Side-chain swaps in a nanobody against a Marinobacter DUF4398 domain-containing protein

A largely helical surface that mixes charged side chains with small hydrophobic ones poses a problem of balance: a binder must cover the nonpolar patches while replacing the water it strips from nearby polar groups. The target, a DUF4398 domain-containing protein from Marinobacter sp., presented such a site.

Target sequence: MIKHKSMLYTAGITGIALSIGGCASPGERPDSDLQSAEASLQQAVAADAREYEPVLLNNAQNKVADAKSLIEREKYTEAERLLEQAAVDAQLAGARADTAKARQAVEEINSNIESLRKQMNQDQ

Starting nanobody: QVQLQESGGGLVQAGGSLRLSCAASGSTFTFAYMGWYRQAPGKQRELVAHSKYDGKTFYADSVKGRFTISRDNAKNTVYLQMNSLKPEDTAVYYCNADRETSSGIFYFYWGQGTQVTVSS

Predicted structure:
């Protein structure tokens, strides 16, 4: 009986394992990314992005719609990527809308100051 | 429970006119914005026009001067008058509305779409 010899041949070679390579998850339903993208859209709308950045906001809305279609077709990795892009587009739309509102407010203040200066100069 | 129903789409010759209507039902509140988007085959949905409840409007550059948006807040209805139609205006037109709650949360509502086809 040569049972002891067979143990020597096999053990060390298979230790390559690879255990590392097997850890990747092939894609989960991206519910948290969907929630995050929809929350970013709501924040952008609250910042008046429909008035100040309607094209960028529309792009974000389209990406969320496309991602929902991909989720229905179980293409979760593609959906996750679109949702991440949608969140970034919505955040940018909100930030640009805030900047545009601030610029508009400053311009209105400057116009009012100019009108007052003209009135004071007329009195002199 | 909010439903948006578009009407007025169809086939029209280039240079012609159409008037789209979208009525909202299932709502006791005034929408902050009502408007129109369109999607041509193989293209992304794009904003065409919207109307804020206070009368402010926006138009995409491609339709400015040809399209006019209006709304009737009492009927929760938005209209799009489309004049001087071109073949590139061919698309499914979607009604959109949004609402802000007293807690500051926004909700978006979409219609089912109505086809507009402009032939040369």
């Amino acid at each position: 009986m040569i049972k002891h010899k067979s143990m020597l041949y096999t053990a060390g070679i298979t230790g390559i394992a690879l255990s590392i390579g097997g850890c990747a998850s092939p894609g989960e339903r991206p519910d948290s990314d969907l929630q995050s993208a929809e929350a970013s859209l709501q924040q952008a709308v609250a910042a008046d992005a429909r008035e100040y950045e309607p094209v960028l906001l529309n792009n974000a809305q389209n990406k969320v719609a496309d991602a929902k279609s991909l989720i229905e077709r179980e293409k979760y990795t593609e959906a996750e990527r679109l949702l991440e892009q949608a969140a970034v587009d919505a955040q940018l739309a909100g930030a640009r809308a805030d900047t545009a509102k601030a610029r508009q407010a400053v311009e209105e203040i400057n116009s009012n100051i100019e009108s007052l200066r003209k009135q004071m100069n007329q009195d002199q | 429970q909010v439903q948006l129903q578009e009407s007025g789409g169809g086939l029209v010759q280039a240079g012609g006119s159409l008037r789209l209507s979208c009525a909202a039902s299932g709502s006791t509140f005034t929408f902050a914005y009502m408007g129109w988007y369109r999607q041509a085959p193989g293209k992304q949905r794009e904003l065409v026009a919207h109307s804020k409840y206070d009368g402010k409007t926006f138009y995409a550059d491609s339709v400015k001067g040809r399209f006019t948006i209006s709304r009737d807040n009492a009927k929760n209805t938005v209209y799009l008058q489309m004049n001087s139609l071109k073949p590139e205006d061919t698309a499914v037109y979607y009604c959109n509305a949004d609402r802000e709650t007293s807690s500051g949360i926004f909700y978006f509502y979409w219609g089912q779409g109505t086809q507009v086809t402009v032939s040369s």

All structures and effects on binding were computed, not measured. Numbering runs sequentially along each chain and follows no antibody scheme. Each candidate was built on and compared with the reference, the best design up to that point. Residues belong to the nanobody unless identified as the target's.

In the starting model, Tyr33, Tyr37, His50, Asn96 and Asp98 surrounded target Arg50, and Lys56 paired with target Glu51. Leu47 and Phe58 covered target Pro54, while framework residues reached target Asn58, Gln61 and Asn62. In the third binding loop, CDR3, Ile105, Phe106 and Phe108 lay along target Gln42, Val45 and Ala46.

Candidate 1 swapped Phe58 to Leu and Ile105 to Val, and the predicted effect was negative. Phe58 in CDR2 had rested on target Pro54, and Ile105 on target Gln42. Smaller side chains may have covered these less well, but the complex could not be modelled reliably.

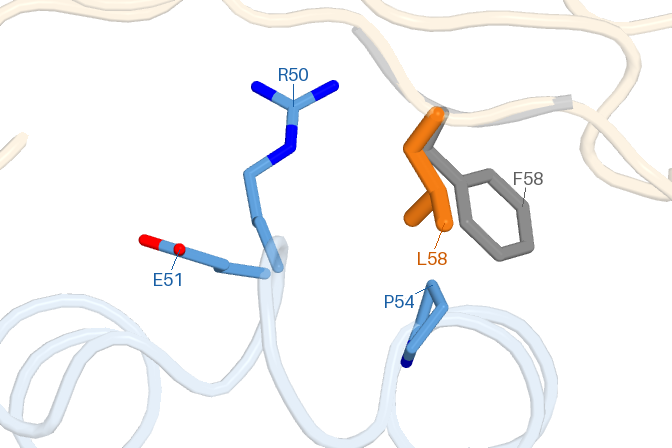
Phe58 to Leu, overlaid on the reference pose, with the old side chain gray, the new one orange, and target Arg50, Glu51 and Pro54 blue. Only one of the repeated predictions is pictured each time, with dashes for its possible hydrogen bonds; some don't hold up in repeat predictions, and the text doesn't count them.

Candidate 2, Phe106 to Leu, was expected to reduce affinity. Phe106 had lain against target Gln42, Val45 and Ala46, with a backbone hydrogen bond to Gln42. The new pose was uncertain, but a broad ring plausibly covered this helix surface better than a branched chain.

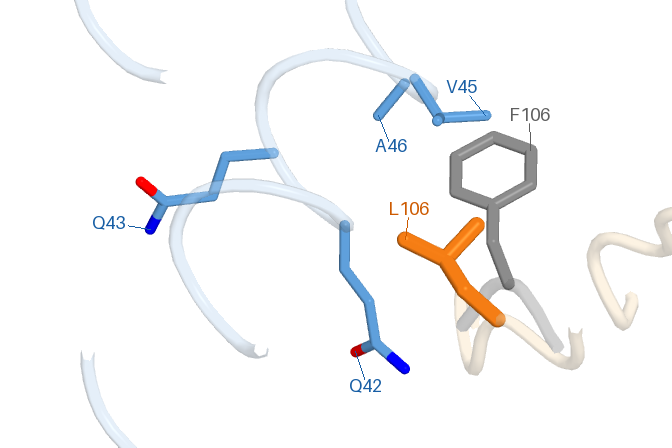
Phe106 to Leu, overlaid on the reference pose beside target Gln42, Gln43, Val45 and Ala46.

In candidate 3, swapping Tyr107 to Glu had a positive predicted effect, and this design became the reference. Neither residue at this CDR3 position made steady contact with the target. The pose shifted, suggesting an indirect effect, but the contacts did not explain the gain.

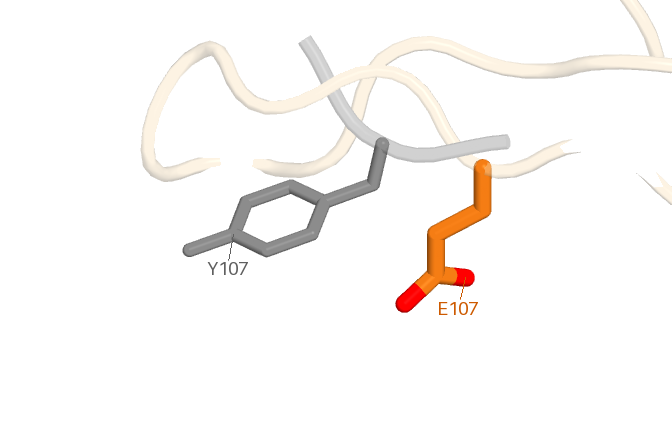
Tyr107 to Glu, with no target residue close enough to draw.

Candidate 4 combined Ala32 to Arg with Phe108 to Asp and was expected to enhance affinity greatly. Position 108 exchanged hydrophobic contact with target Val45 for a salt bridge to target Arg50, and Tyr33 gained a hydrogen bond to the backbone of target Glu51. In CDR1, Ala32 had only grazed target Arg50, whereas Arg32 put a like charge near it. The added carboxylate may have outweighed that repulsion, although neither swap was tested alone. Both were carried forward.

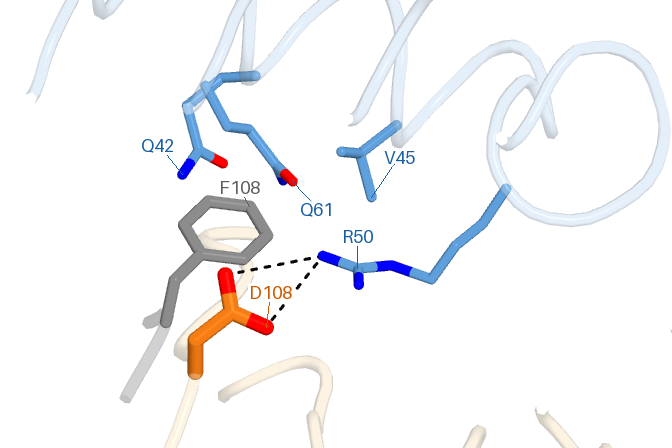
Phe108 to Asp, with target Gln42, Val45, Arg50 and Gln61.

Candidate 5 swapped Lys52 to Tyr and Ile105 to Asn, with a strongly negative predicted effect. In the reference, Lys52 in CDR2 formed a salt bridge with target Glu51, while Ile105 scarcely reached target Gln42. Removing the charge was a plausible cause, but no dependable pose emerged to support this.

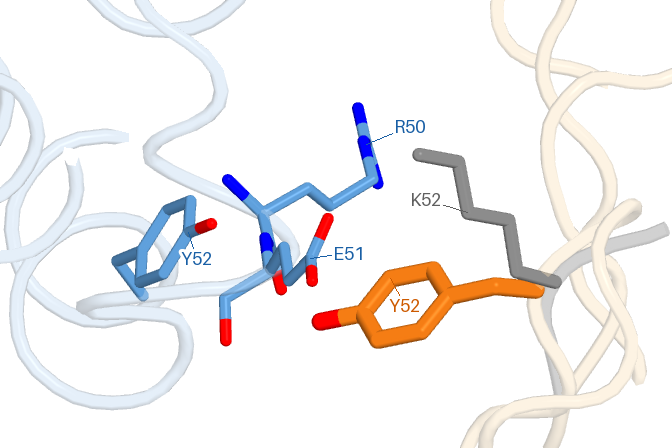
Lys52 to Tyr, overlaid on the reference pose near target Arg50, Glu51 and Tyr52.

Candidate 6, Tyr33 to Asn with Phe58 to Tyr, was expected to reduce affinity sharply. Asn33 hydrogen-bonded to target Glu51 but gave up the ring's packing against target Arg50. Tyr58 bonded to the backbone of target Glu51 and kept contact with target Pro54, while trading target Val55 for target Tyr52. The pose shifted, and although Leu47 gained contacts, Tyr37 and Arg45 lost interactions with target Asn58, and His50 lost its bond to the backbone of target Arg50. The new hydrogen bonds apparently did not repay these losses.

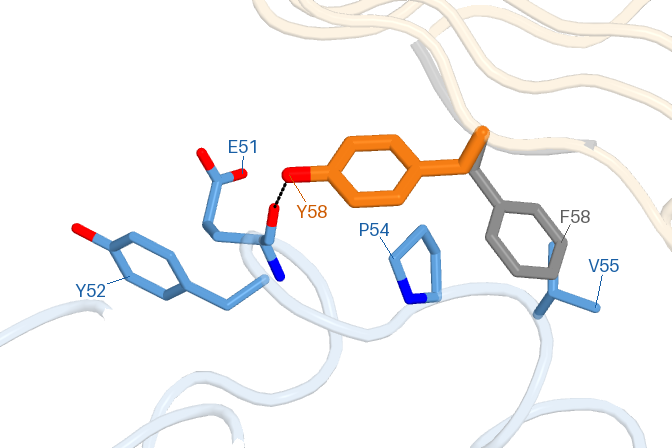
Phe58 to Tyr, with the earlier binder overlaid on the new pose beside target Glu51, Tyr52, Pro54 and Val55.

For candidate 7, Asp98 to Asn with Asp108 to Glu, the predicted effect was strongly negative. Both CDR3 aspartates had formed salt bridges with target Arg50. Neutralizing one and lengthening the other probably disrupted that arrangement, though the nanobody could not be placed with confidence.

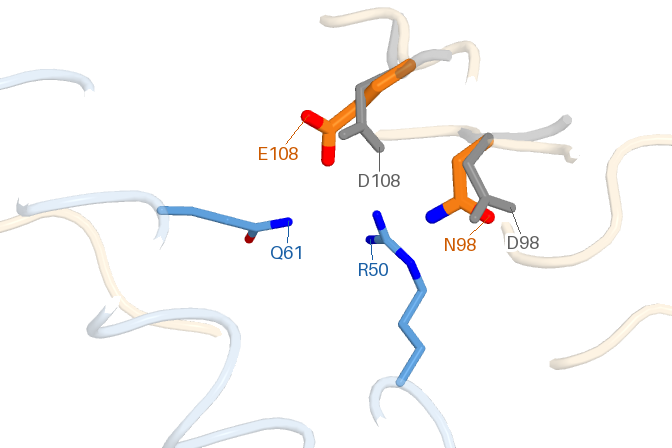
Asp98 to Asn and Asp108 to Glu, overlaid on the reference pose near target Arg50 and Gln61.

Candidate 8, Glu100 to Lys, left predicted affinity about the same and was not retained. Neither side chain engaged the target consistently, which may explain why this CDR3 position tolerated a charge reversal.

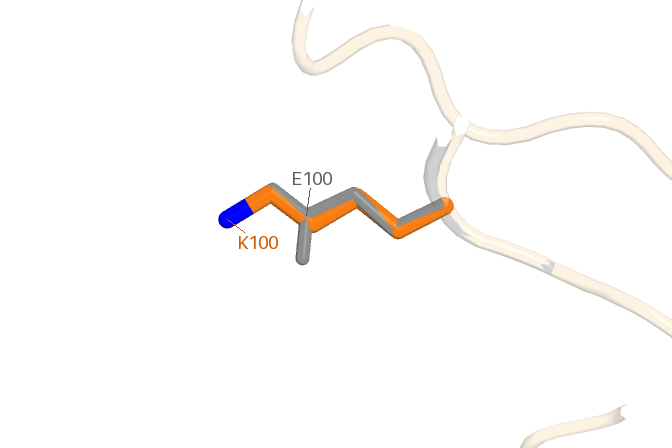
Glu100 to Lys, with no target residue within drawing range.

Candidate 9 paired Phe106 to Leu with Asp108 to Trp, and a large reduction in affinity was expected. Leu106 kept the backbone bond to target Gln42 but no longer reached target Ala46. Trp108 lay against target Leu41, Gln42 and Val45 instead of pairing with target Arg50. Hydrophobic bulk seemed a poor substitute for the salt bridge, although Leu106 had already been unfavorable alone.

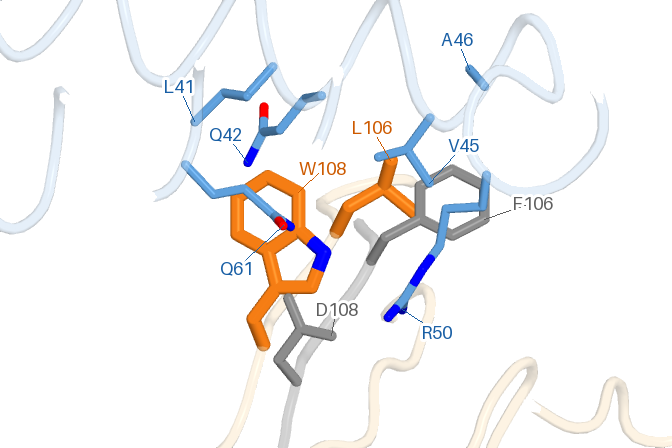
Phe106 to Leu and Asp108 to Trp, with target Leu41, Gln42, Val45, Ala46 and Arg50.

Candidate 10 swapped Arg32 to Ala and Lys56 to Ser. The predicted effect was strongly negative, and no reliable pose resulted. The swaps removed both a like charge near target Arg50 and a CDR2 salt bridge to target Glu51. Any relief of repulsion was perhaps outweighed by losing positive charge around that glutamate.

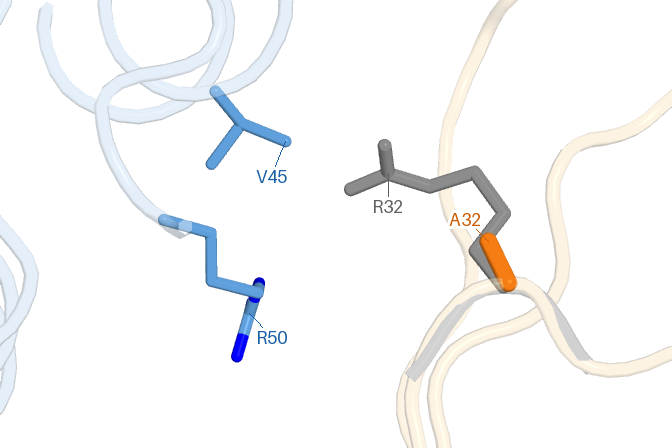
Arg32 to Ala, overlaid on the reference pose near target Val45 and Arg50.

In candidate 11, Tyr33 to Leu had an essentially neutral predicted effect, so the reference stood. Leucine packed against target Arg50 and Glu51 without tyrosine's hydrogen bond. Arg32 gained salt bridges to target Asp48 and Glu51, and Arg45 a hydrogen bond to target Asn58. These gains appeared to offset the loss of the His50 hydrogen bond, the Lys56 salt bridge and the contact between Phe58 and target Pro54.

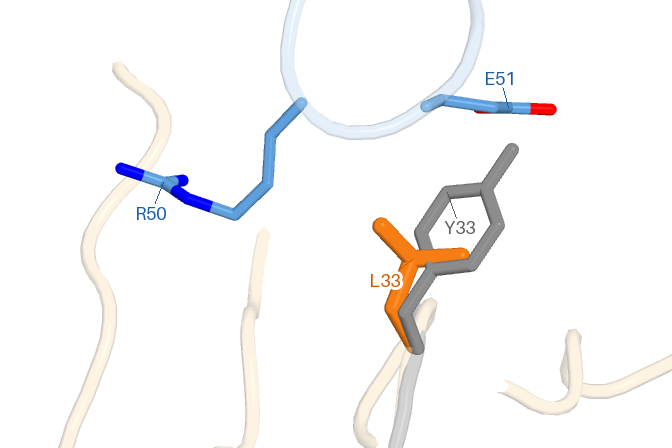
Tyr33 to Leu, with the earlier binder overlaid on the new pose beside target Arg50 and Glu51.

Candidate 12, Tyr33 to Gln with His50 to Trp, was expected to reduce affinity greatly. Gln33 still touched target Arg50 but lacked the bond to target Glu51. Trp50 in CDR2 preserved histidine's contacts and also reached that glutamate, and Arg32 paired with target Asp48. Asp98, however, lost its packing against target Arg50. Crowding by the larger ring was possible, but the contacts did not readily explain so large a loss.

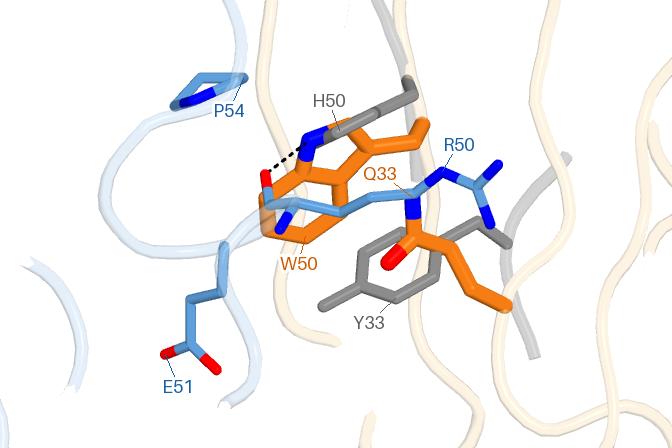
Tyr33 to Gln and His50 to Trp, with target Arg50, Glu51 and Pro54.

Candidate 13 swapped Asp98 to Thr, and the predicted effect was strongly negative. The neutral threonine hardly reached target Arg50, where aspartate had supplied both packing and a salt bridge. Tyr33 also lost its bond to target Glu51, and a new pairing of Arg32 with target Asp48 did not compensate. This single swap suggested that a carboxylate was important at position 98.

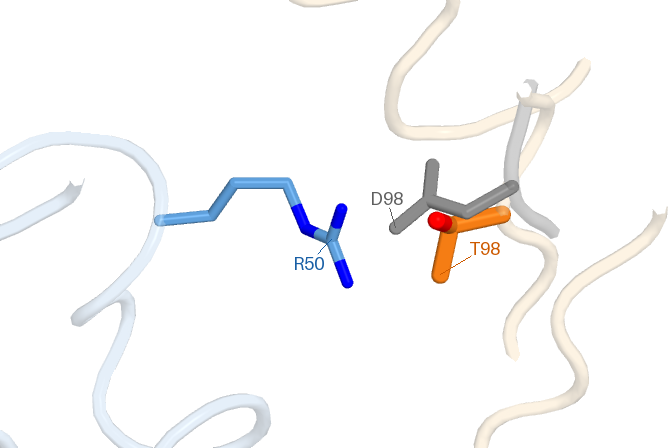
Asp98 to Thr, with target Arg50.

With candidate 14, Lys52 to Ser, affinity was expected to fall. Serine made no lasting target contact, so the salt bridge to target Glu51 disappeared, along with the Tyr33 bond to the same residue. As in candidate 5, the result was consistent with a need for a long, positive side chain here.

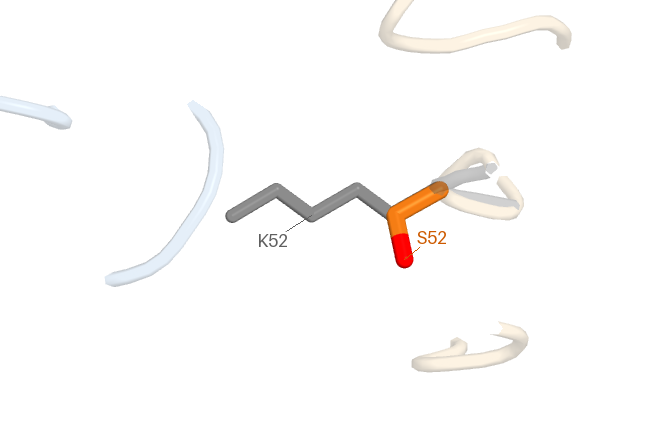
Lys52 to Ser, with the earlier binder overlaid on the new pose and no target residue close enough to draw.

Candidate 15 combined Tyr33 to Asp with Phe58 to Gly, to strongly negative predicted effect. The two rings had covered target Arg50, Pro54 and Val55. The new pose was too uncertain to interpret, but lost packing and an acid placed near target Glu51 were both plausible costs.

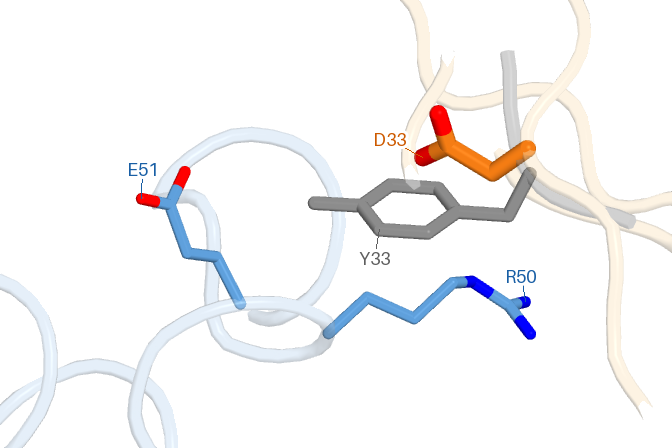
Tyr33 to Asp, overlaid on the reference pose near target Arg50 and Glu51.

Candidate 16, Tyr33 to Leu with Tyr53 to Asp, was expected to enhance affinity and became the reference. Leu33 again lay against target Arg50 and Glu51, Arg32 paired with target Asp48 and Glu51, and Arg45 gained a bond to target Asn58. His50 and Phe106 lost their hydrogen bonds to the target, and Phe106 left target Ala46. Because Leu33 alone had been neutral, the gain pointed to Asp53, at least alongside leucine. Neither residue at this CDR2 position held a target contact, so the mechanism remained unclear.

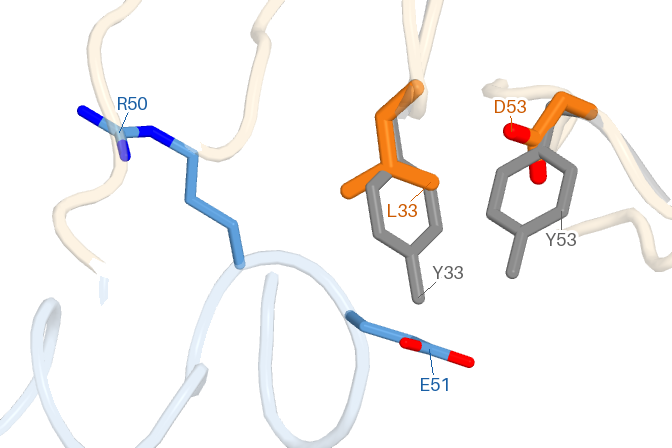
Tyr33 to Leu and Tyr53 to Asp, with the earlier binder overlaid on the new pose beside target Arg50 and Glu51.

For candidate 17, Asp98 to Glu with Phe106 to Asn, the predicted effect was negative. Glu98 made a salt bridge with target Arg50, against which Asp98 now only packed, and His50 gained contact with target Glu51. Asn106 replaced the ring's packing against target Val45 and Asp48 with hydrogen bonds to both. The lost aromatic surface may have outweighed these polar gains, in line with candidate 2, though the swaps were not separated.

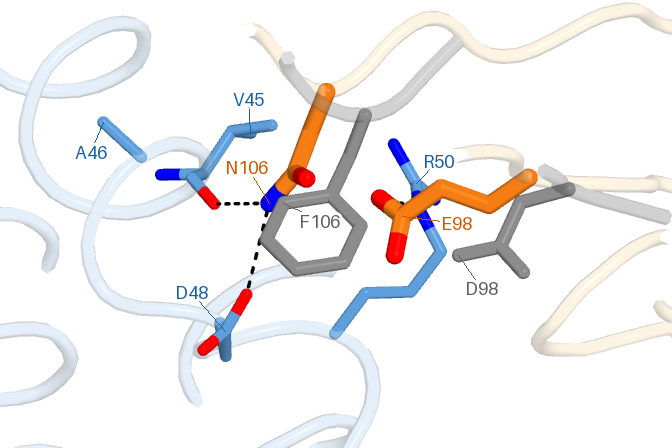
Asp98 to Glu and Phe106 to Asn, with target Val45, Ala46, Asp48 and Arg50.

The best design was candidate 16, which carried Ala32 to Arg, Tyr33 to Leu, Tyr53 to Asp, Tyr107 to Glu and Phe108 to Asp. Its interface was modelled with confidence, and it was expected to bind far better than the starting nanobody.

Final sequence: QVQLQESGGGLVQAGGSLRLSCAASGSTFTFRLMGWYRQAPGKQRELVAHSKDDGKTFYADSVKGRFTISRDNAKNTVYLQMNSLKPEDTAVYYCNADRETSSGIFEDYWGQGTQVTVSS

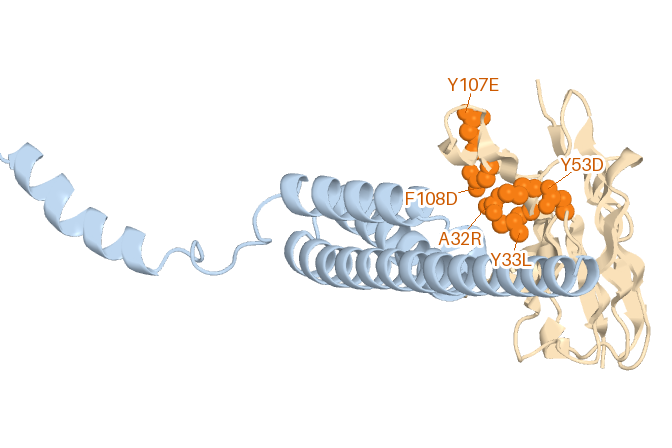
The final complex, with the target pale blue, the nanobody pale orange and side chains that differ from the start as orange spheres.

Overall, the predictions favored matching the target's neighboring charges: aspartates at binder positions 98 and 108 around target Arg50, Lys52 facing target Glu51, and Arg32 bridging target Asp48 and Glu51. They also favored nonpolar cover nearby, with Phe106 on target Val45, Leu47 and Phe58 over target Pro54 and Val55, and leucine or tyrosine at position 33. Framework residues Tyr37, Gln44 and Arg45, never varied, held the target helix from Asn58 to Asp66, and acids at positions 53 and 107 were preferred without steady contact. The predictions argued against neutralizing the partners of target Arg50 and Glu51, and against exchanging the packing residues at positions 33, 58 and 106 for smaller or more polar ones, leucine at 33 excepted, even when new hydrogen bonds formed.